# Side-chain swaps in a minibinder for a winged helix-turn-helix regulator

The target is a bacterial winged helix-turn-helix transcriptional regulator.

Target sequence: MAEKKKAVTEKEAATTCACQKVRMAARAVTRAYDRALRPSGLRSTQFSILVAASVAEGIPLHRLAEILGLERTSLTRNLAAIEREGLIQVTSVDGRTRSVLLTPVGSARLKQALPLWAQAQQTLRARVGEKDWPILDHSLAKLKEVA

Starting binder: GDEEYEEKVQELKEEKHAKLEEAEKEFIAELMKNPYVAGDEEFREAVKKGELLEALDVAEDVMDEHKTGSMEEFNKKINDIDDEFDEKVAALN

Computed backbone of the complex, before any changes:
């Protein structure tokens, strides 16, 4: 009998893969926040863009993409949509660097969306459980550091 | 002057937004030929409502889940449109 080492199986990979689990969880959570935010007319990604623009004055596009973890194409499409609605202005600072500025209309929309976001946050915390929430929060921070 | 510059930039933004929307609509029409995407209820509802960004997000998820289709060609087109805008704005200076 050859020496046995337990090989990883296709069934084990299918049921235990952290990458797959994180992807599925991210999709489910994103859809839940989208539903909660729908009365505001914002998708969760657009809400996050408005929040980032609200905190900073004239945030450059590359910083915005970096902070939010967005692919360039996703950012481009979402910025165009909310710029068309008048919620932001995208300006050129030096002919090459574009920056995002929140408009008064955008600020008002964000204020309307905040209580909807808070409700989504509360619902998610309740589903995860009070004891588990800090553990999840810390684990997510660690996962962001994976390079 | 400054008013003329700002007006030209605004015209270029409108051109970019129109091209992006056209590219999105064209890709969605192509996605209707993918049986997994076209058969997805969430995708169909988003398209029916004219929610192009939602439709594209759903389609990407469905294509990844079923290991079919690709966003690569579409993403390149989006990037080319965005780059063209930057080049045209730079040419105004």
């Amino acid at each position: 009998m050859a020496e046995k080492k337990k090989a990883v199986t296709e069934k084990e990979a299918a049921t235990t893969c952290a990458c797959q689990k994180v992807r599925m969880a991210a999709r489910a959570v994103t859809r839940a926040y989208d539903r909660a935010l729908r009365p505001s007319g914002l998708r969760s990604t657009q809400f996050s863009i408005l929040v980032a623009a609200s905190v900073a004055e004239g945030i450059p596009l590359h910083r915005l993409a970096e902070i939010l973890g967005l692919e360039r194409t996703s950012l481009t499409r979402n910025l165009a949509a909310i710029e068309r609605e008048g919620l932001i202005q995208v300006t050129s600072v030096d002919g090459r660097t574009r920056s995002v500025l929140l408009t008064p209309v955008g600020s008002a929309r964000l204020k309307q969306a905040l209580p909807l976001w808070a409700q989504a946050q509360q619902t998610l915390r309740a589903r995860v459980g009070e004891k588990d929430w800090p553990i999840l929060d810390h684990s997510l921070a660690k996962l962001k550091e994976v390079a | 002057g400054d008013e003329e510059y700002e007006e030209k930039v605004q015209e270029l933004k409108e051109e970019k937004h129109a091209k992006l929307e056209e590219a999105e609509k064209e890709f969605i029409a192509e996605l209707m030929k993918n049986p997994y995407v076209a058969g997805d209820e969430e995708f169909r509802e988003a398209v029916k409502k004219g929610e192009l960004l939602e439709a594209l997000d759903v389609a990407e998820d469905v294509m990844d889940e079923h290991k079919t289709g690709s966003m690569e060609e579409f993403n390149k087109k989006i990037n080319d449109i965005d780059d063209e805008f930057d080049e045209k704005v730079a040419a105004l200076n």

All structures and binding effects described here are predictions from evaluating modelled interfaces, and none is measured.

## 1. E54L+V58T

Both swaps lie in binder helix 4, where E54 rests against target R43 and V58 grazes target R31. Against the starting binder, which is the initial working design, predicted binding is weaker for the variant. L54 keeps the R43 contact, and T58 only brushes that same arginine. Losing an acid beside a basic residue may be costly, but the two swaps cannot be separated here.

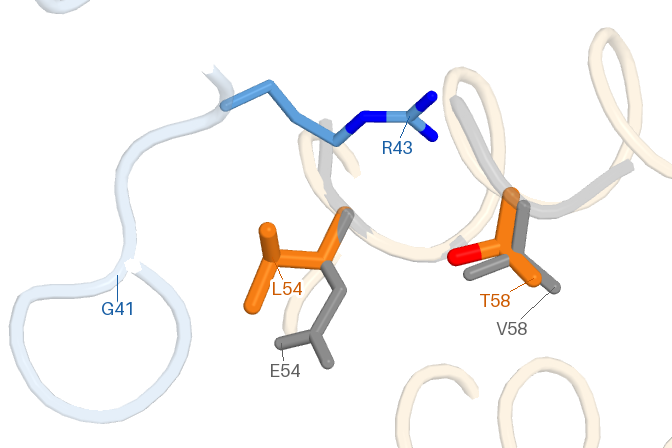
E54L+V58T near target G41 and R43, with the old binder overlaid on the new pose, old side chains in gray, new ones in orange and target residues in blue. Each close-up shows one of several predicted models, with close polar atoms joined by dashes; the text goes by what most predictions agree on, which may be fewer bonds.

## 2. E54L+E60K

In helix 4, E54 lies against target R43, while E60 has no stable partner. The pair would seem to leave predicted affinity higher, and the variant becomes the working design. L54 still meets R43, K60 lightly touches target E71, and binder D64 loses its salt bridge to target R23. Putting a positive charge near E71 could help, although these contacts do not clearly explain the gain.

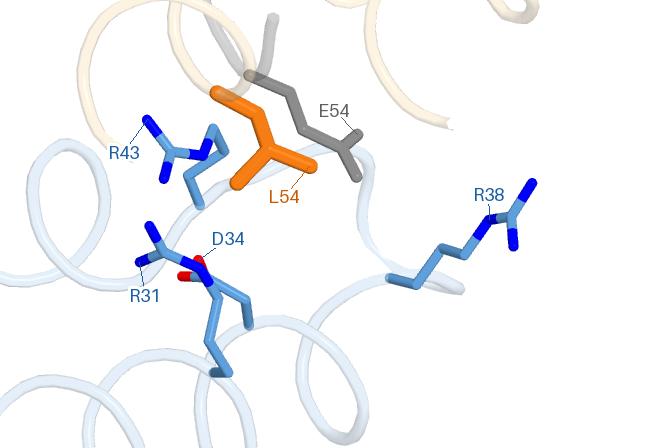
E54L with target R31, D34, R38 and R43.

## 3. V58E+E65W

V58 and E65, both in helix 4, sit at the edge of contact: V58 with target R27 and R31, E65 with target R23 and R27. The prediction places the variant below the working design. E58 forms salt bridges to R27 and R31, while W65 merely skims target Q20 and R23. A large ring with little to pack against may cancel any benefit from the new charge pairs.

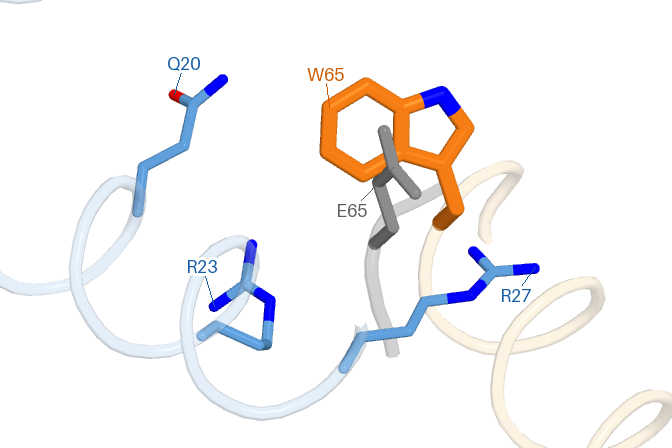
E65W with target Q20, R23 and R27.

## 4. K13R+E42A

K13 in helix 1 packs and pairs with target E83 and hydrogen-bonds to the backbone of target V90. E42 in helix 3 bridges to target R27 and R31. In predicted binding, the advantage goes to the working design. R13 retains E83 but misses the backbone bond, A42 makes no lasting contact, and binder E24 loses its bridge to target R77. Any of these polar losses could contribute.

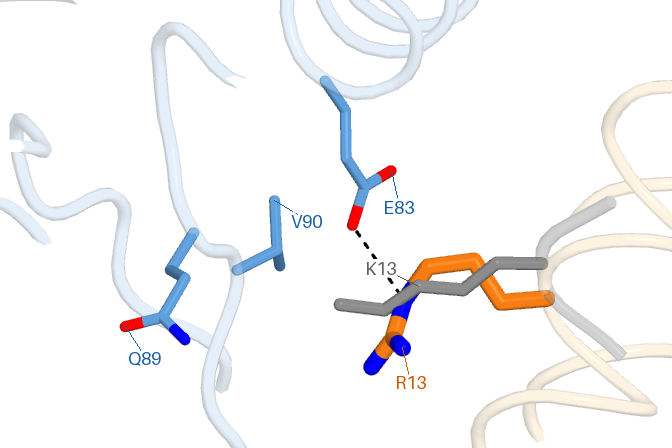
K13R with target E83, Q89 and V90.

## 5. K13W+D40Q

K13 engages target E83 and the V90 backbone, while D40, in a binder loop, only grazes target R27. These swaps appear to leave modelled affinity far lower. No reliable bound arrangement emerges, so new contacts cannot be assigned. Tryptophan is bulky and cannot form lysine's salt bridge, which makes it the likelier cause.

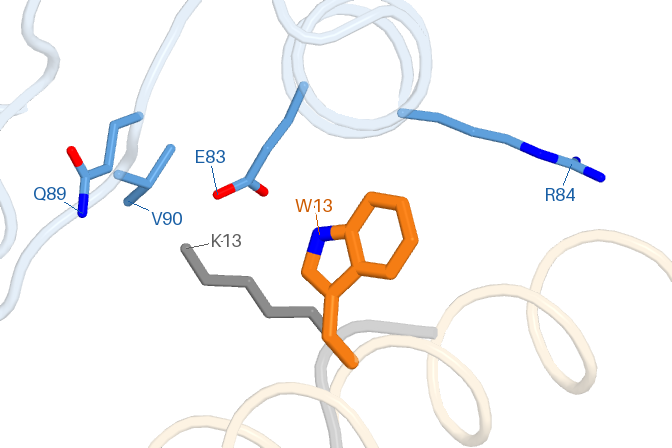
K13W near target E83, R84, Q89 and V90, with the variant overlaid on the earlier design's pose.

## 6. H17Q+L54E

H17 in helix 1 lies against target A80, E83 and R84 and hydrogen-bonds to E83, while L54 contacts target R43. The variant is computed to bind about as well as the working design, which is retained. Q17 keeps only R84, whereas the restored E54 touches R43 and bridges to target R38. A loss at one site may offset a gain at the other, or both may be small.

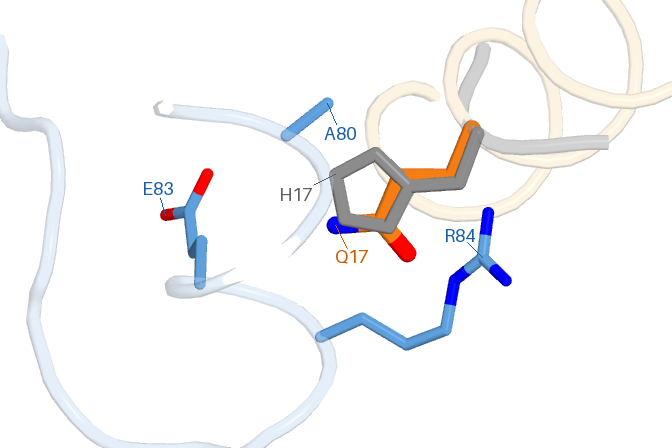
H17Q with target A80, E83 and R84.

## 7. L54E+N75D

L54 rests on target R43, and N75 in helix 5 packs against and hydrogen-bonds to target T73. Variant versus working design is a predicted tie, so neither swap is kept. E54 bridges to R43, and D75 preserves the T73 contacts but brings a negative charge near target E71. With two ties after restoring glutamate, leucine at binder position 54 looks dispensable in this background.

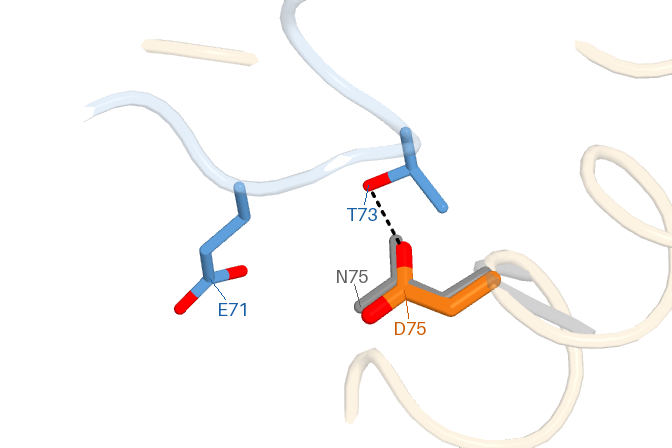
N75D with target E71 and T73.

## 8. L20I+L53D

L20 in helix 1 contacts target T76, and L53 in helix 4 lies against target R77. Predicted affinity comes out higher, and both swaps enter the working design. I20 now packs on R77, while D53 forms salt bridges to target R43 and R77 and hydrogen bonds to target T45 and N78.

Neighboring contacts shift too. Binder L54 and D57 leave R43, V58 settles against target R27, and K49 and E51 approach the like charges of target R35 and D34, respectively. A short acid suits a pocket of arginines and hydrogen-bond donors, so D53 is a plausible source of the gain, though it is not tested alone.

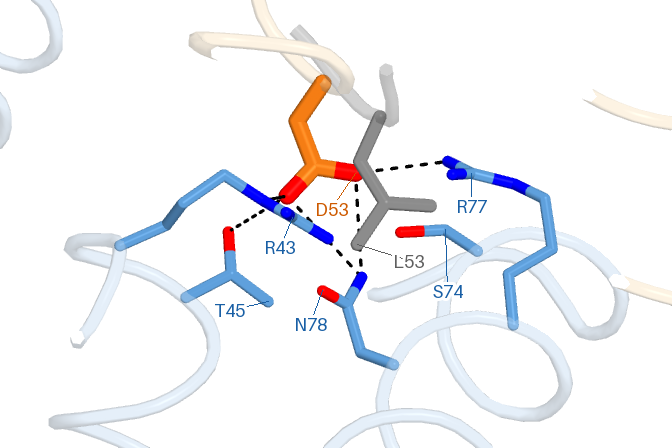
L53D among target R43, T45, S74, R77 and N78, with the old binder overlaid on the new pose.

## 9. E51I+V58I

E51, in the loop before helix 4, bridges to target R38 while lying against the like-charged target D34. V58 packs on target R27. Evaluation of the modelled complex puts the variant far below the working design. I51 moves to target R43 and I58 to target R31, while binder I20 and L54 lose their packing on target R77 and R31, respectively. The missing R38 bridge and the shifted fit may outweigh any relief from repulsion at D34.

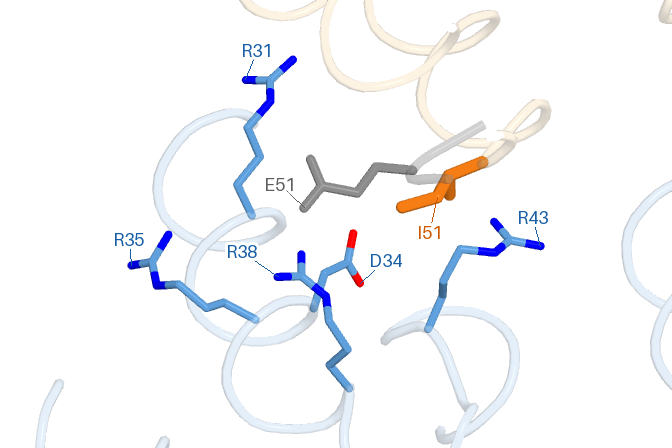
E51I with target R31, D34, R35, R38 and R43.

## 10. I20V+D86G

I20 contacts target R77, and D86 in helix 5 pairs with target R98. Neither design has a predicted binding advantage, and the working design stands. V20 touches both R77 and target A80, while G86 has no steady contact. A smaller branched side chain seems to fit position 20, and the D86 bridge may be expendable because binder D82 also serves R98.

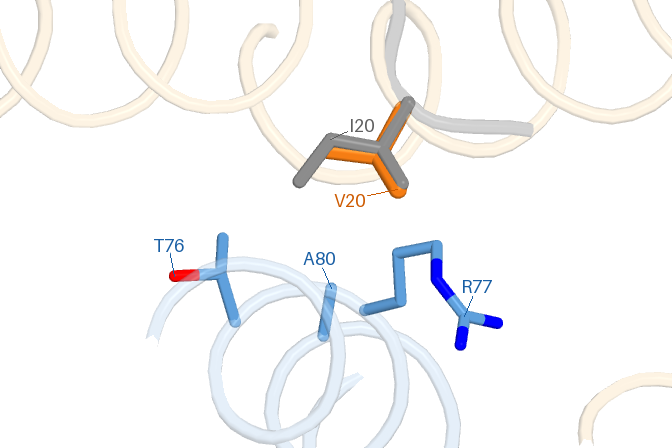
I20V with target T76, R77 and A80.

## 11. I78A+N79A

These neighbors sit in helix 5, with I78 against target T73, T76 and R77, and N79 against target R72. Shortening both would seem to lower computed affinity greatly. The binder cannot be placed on the target with confidence. Alanines probably leave a gap along this target helix, although each swap's share is unknown.

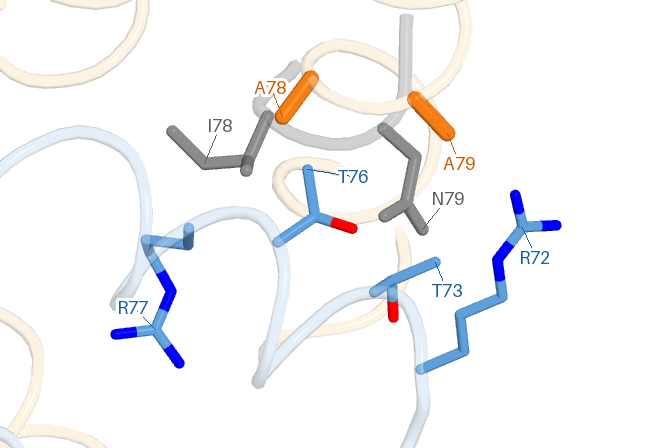
I78A+N79A with target R72, T73, T76 and R77.

## 12. H17V+D82Q

H17 packs on target A80, E83 and R84 and hydrogen-bonds to E83. D82 in helix 5 bridges to target R72 and R98 and touches target T76. The variant ranks far below the working design in predicted binding. V17 keeps A80 and R84 but loses E83, Q82 hardly reaches its former partners, and binder K13 loses its bond to the target V90 backbone. Since the H17Q variant loses E83 and still ties, neutralizing D82 is the stronger suspect.

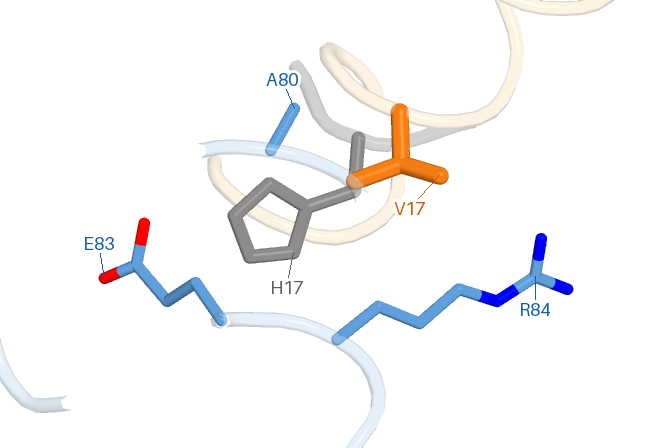
H17V with target A80, E83 and R84.

## 13. I20W+N79Y

I20 lies against target R77, and N79 against target R72. Predicted binding favors the working design by a wide margin. The variant yields no trustworthy pose. Two large aromatic rings may be more than this face can accommodate where compact side chains already reach the target.

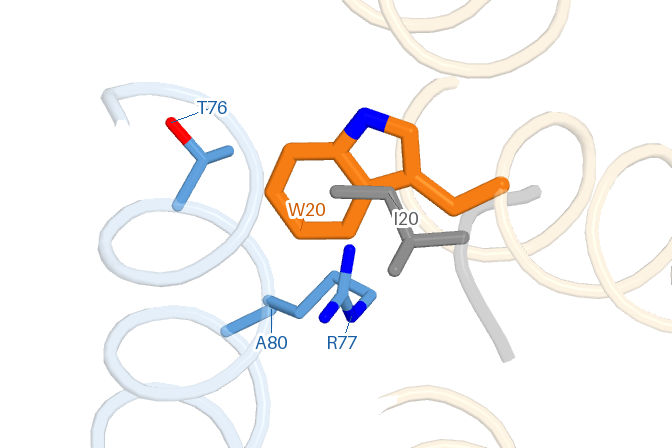
I20W with target T76, R77 and A80.

## 14. E42T+L54V

E42 bridges to target R27 and R31, and L54 packs on the same two arginines in the working design. The swaps appear to leave predicted affinity much lower. T42 only brushes R31, and V54 only brushes R31 and target D34. Binder D53 also loses its bridge to target R43, and I20 its contact with target R77. Withdrawing charge and packing from one patch together may loosen the wider interface.

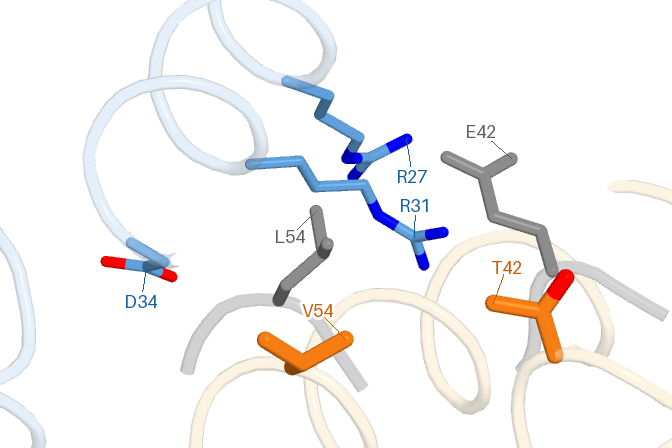
E42T+L54V with target R27, R31 and D34.

## 15. L56Q+N79T

L56 in helix 4 grazes target R77, and N79 rests on target R72. The calculation places the variant's binding below that of the working design. Q56 gains a hydrogen bond to R77 and T79 keeps R72, but binder D53 loses its bridge to target R43. The added bond may come at the expense of the neighboring D53 network.

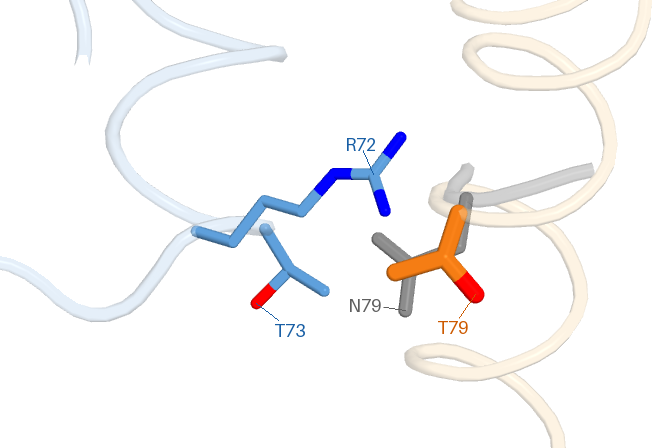
N79T with target R72 and T73.

## 16. E51K+F85M

Loop residue E51 pairs with target R38 beside target D34, while F85 in helix 5 just reaches target R98. The working design holds a large predicted advantage. K51 sets a positive charge next to R38, and M85 makes no stable contact. Binder I20 loses target R77, and binder E21 its bridge to target R84. Both variants that remove E51 fare much worse, which suggests that its attraction to R38 matters more than its repulsion from D34.

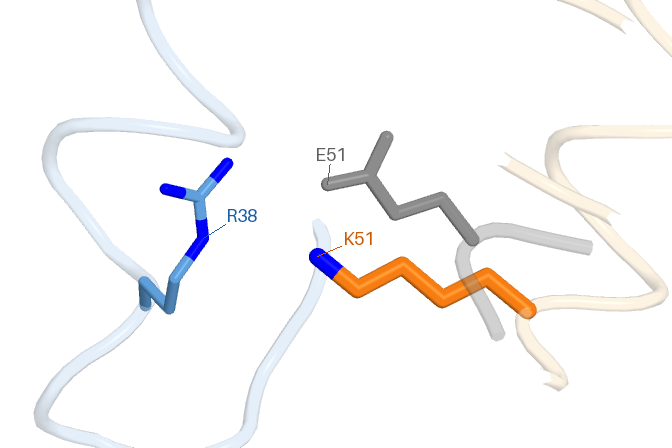
E51K beside target R38, with the old binder overlaid on the new pose.

## 17. E42I+V58T

E42 bridges to target R27 and R31, and V58 lies against R27. Modelled affinity seems to stay about where it was, and the working design is unchanged. I42 scarcely touches R31, while T58 keeps R27. Binder E45 picks up salt bridges to target R31 and R35. This substitute acid may explain why losing E42 is tolerated here, unlike in the E42A and E42T variants.

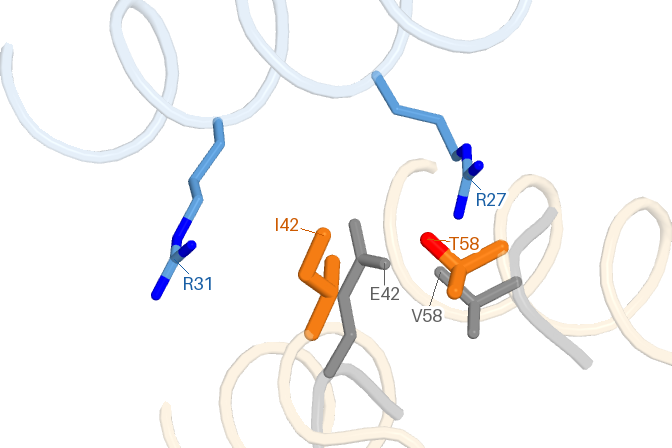
E42I+V58T with target R27 and R31.

## 18. A18F+I78F

A18 in helix 1 only skims target R84, while I78 packs on target T73, T76 and R77. Computed binding puts the variant far below the working design. F18 finds no steady partner, and F78 touches the same residues as isoleucine. However, binder I20 and E24 lose their packing and salt bridge, respectively, with R77, and V58 leaves target R27. The larger ring at position 78 may push the surrounding surfaces apart.

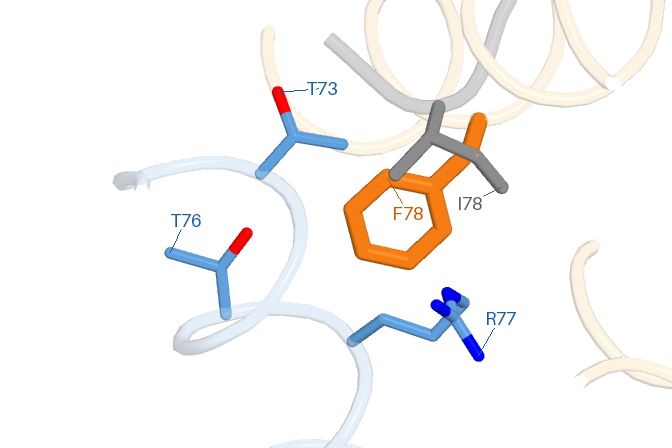
I78F with target T73, T76 and R77.

## 19. H17N+L56E

H17 contacts target A80, E83 and R84, with a hydrogen bond to E83, and L56 lightly touches target R77. The predicted advantage lies with the working design. N17 keeps A80, R84 and the hydrogen bond, E56 packs and pairs with R77, and binder I20 gains A80. These contacts do not explain the decline. Both polar replacements of L56 occur in weaker variants, so the leucine may support the binder's own packing.

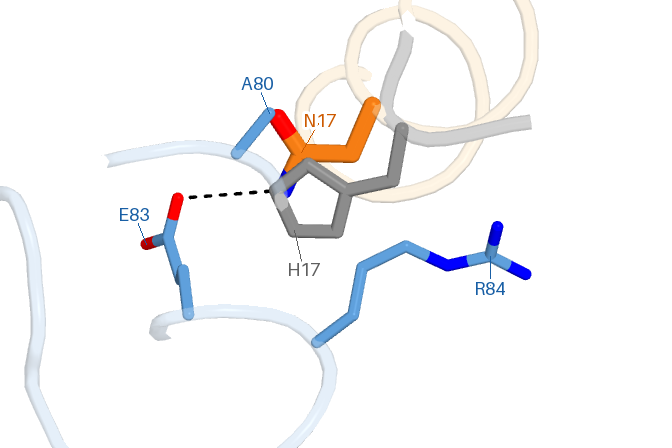
H17N with target A80, E83 and R84.

## The final design and what the target favors

The best design is variant 8, which carries L20I+L53D+E54L+E60K. It is predicted to bind far better than the starting binder, and its interface is modelled with confidence.

Final binder: GDEEYEEKVQELKEEKHAKIEEAEKEFIAELMKNPYVAGDEEFREAVKKGELDLALDVAKDVMDEHKTGSMEEFNKKINDIDDEFDEKVAALN

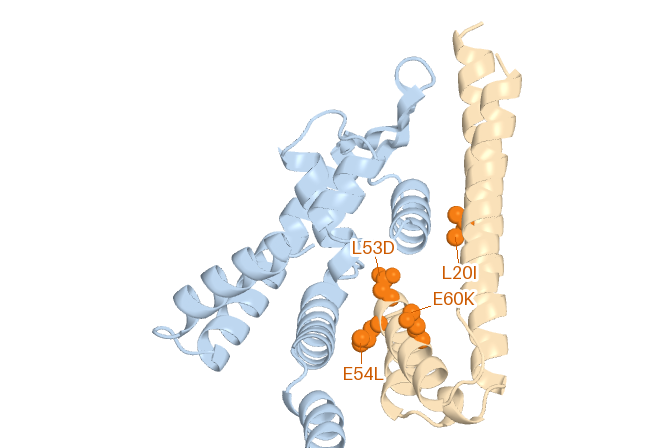
The final complex, with the target in pale blue, the binder in pale orange and side chains that differ from the start as orange spheres.

The predictions favor a largely acidic binder face against this arginine-rich target. Binder D53 sits among target R43, T45, R77 and N78, E51 pairs with target R38, and D82 spans target R72 and R98. Binder D57, D61 and E42 cover target R23, R27 and R31, although E45 may stand in for E42, and D86 appears optional. At target E83 the charge preference reverses, favoring lysine at binder position 13, which also reaches the target V90 backbone.

Between these charges, the models favor moderately sized side chains: isoleucine or valine at binder position 20, isoleucine at 78 and asparagine at 79, all facing the target helix around R72 to R77. Leucine is favored at 56, histidine or possibly glutamine at 17, and leucine or glutamate at 54. Because every variant combines two swaps, these individual preferences remain inferences.

The predictions argue against large aromatic replacements at binder positions 13, 20, 78 and 79, trimming 78 and 79 together, and removing the negative charge at 51 or 82. They also give no general support for adding acids wherever an arginine is near, since the variants with new salt bridges from positions 56 and 58 are both predicted to bind less well.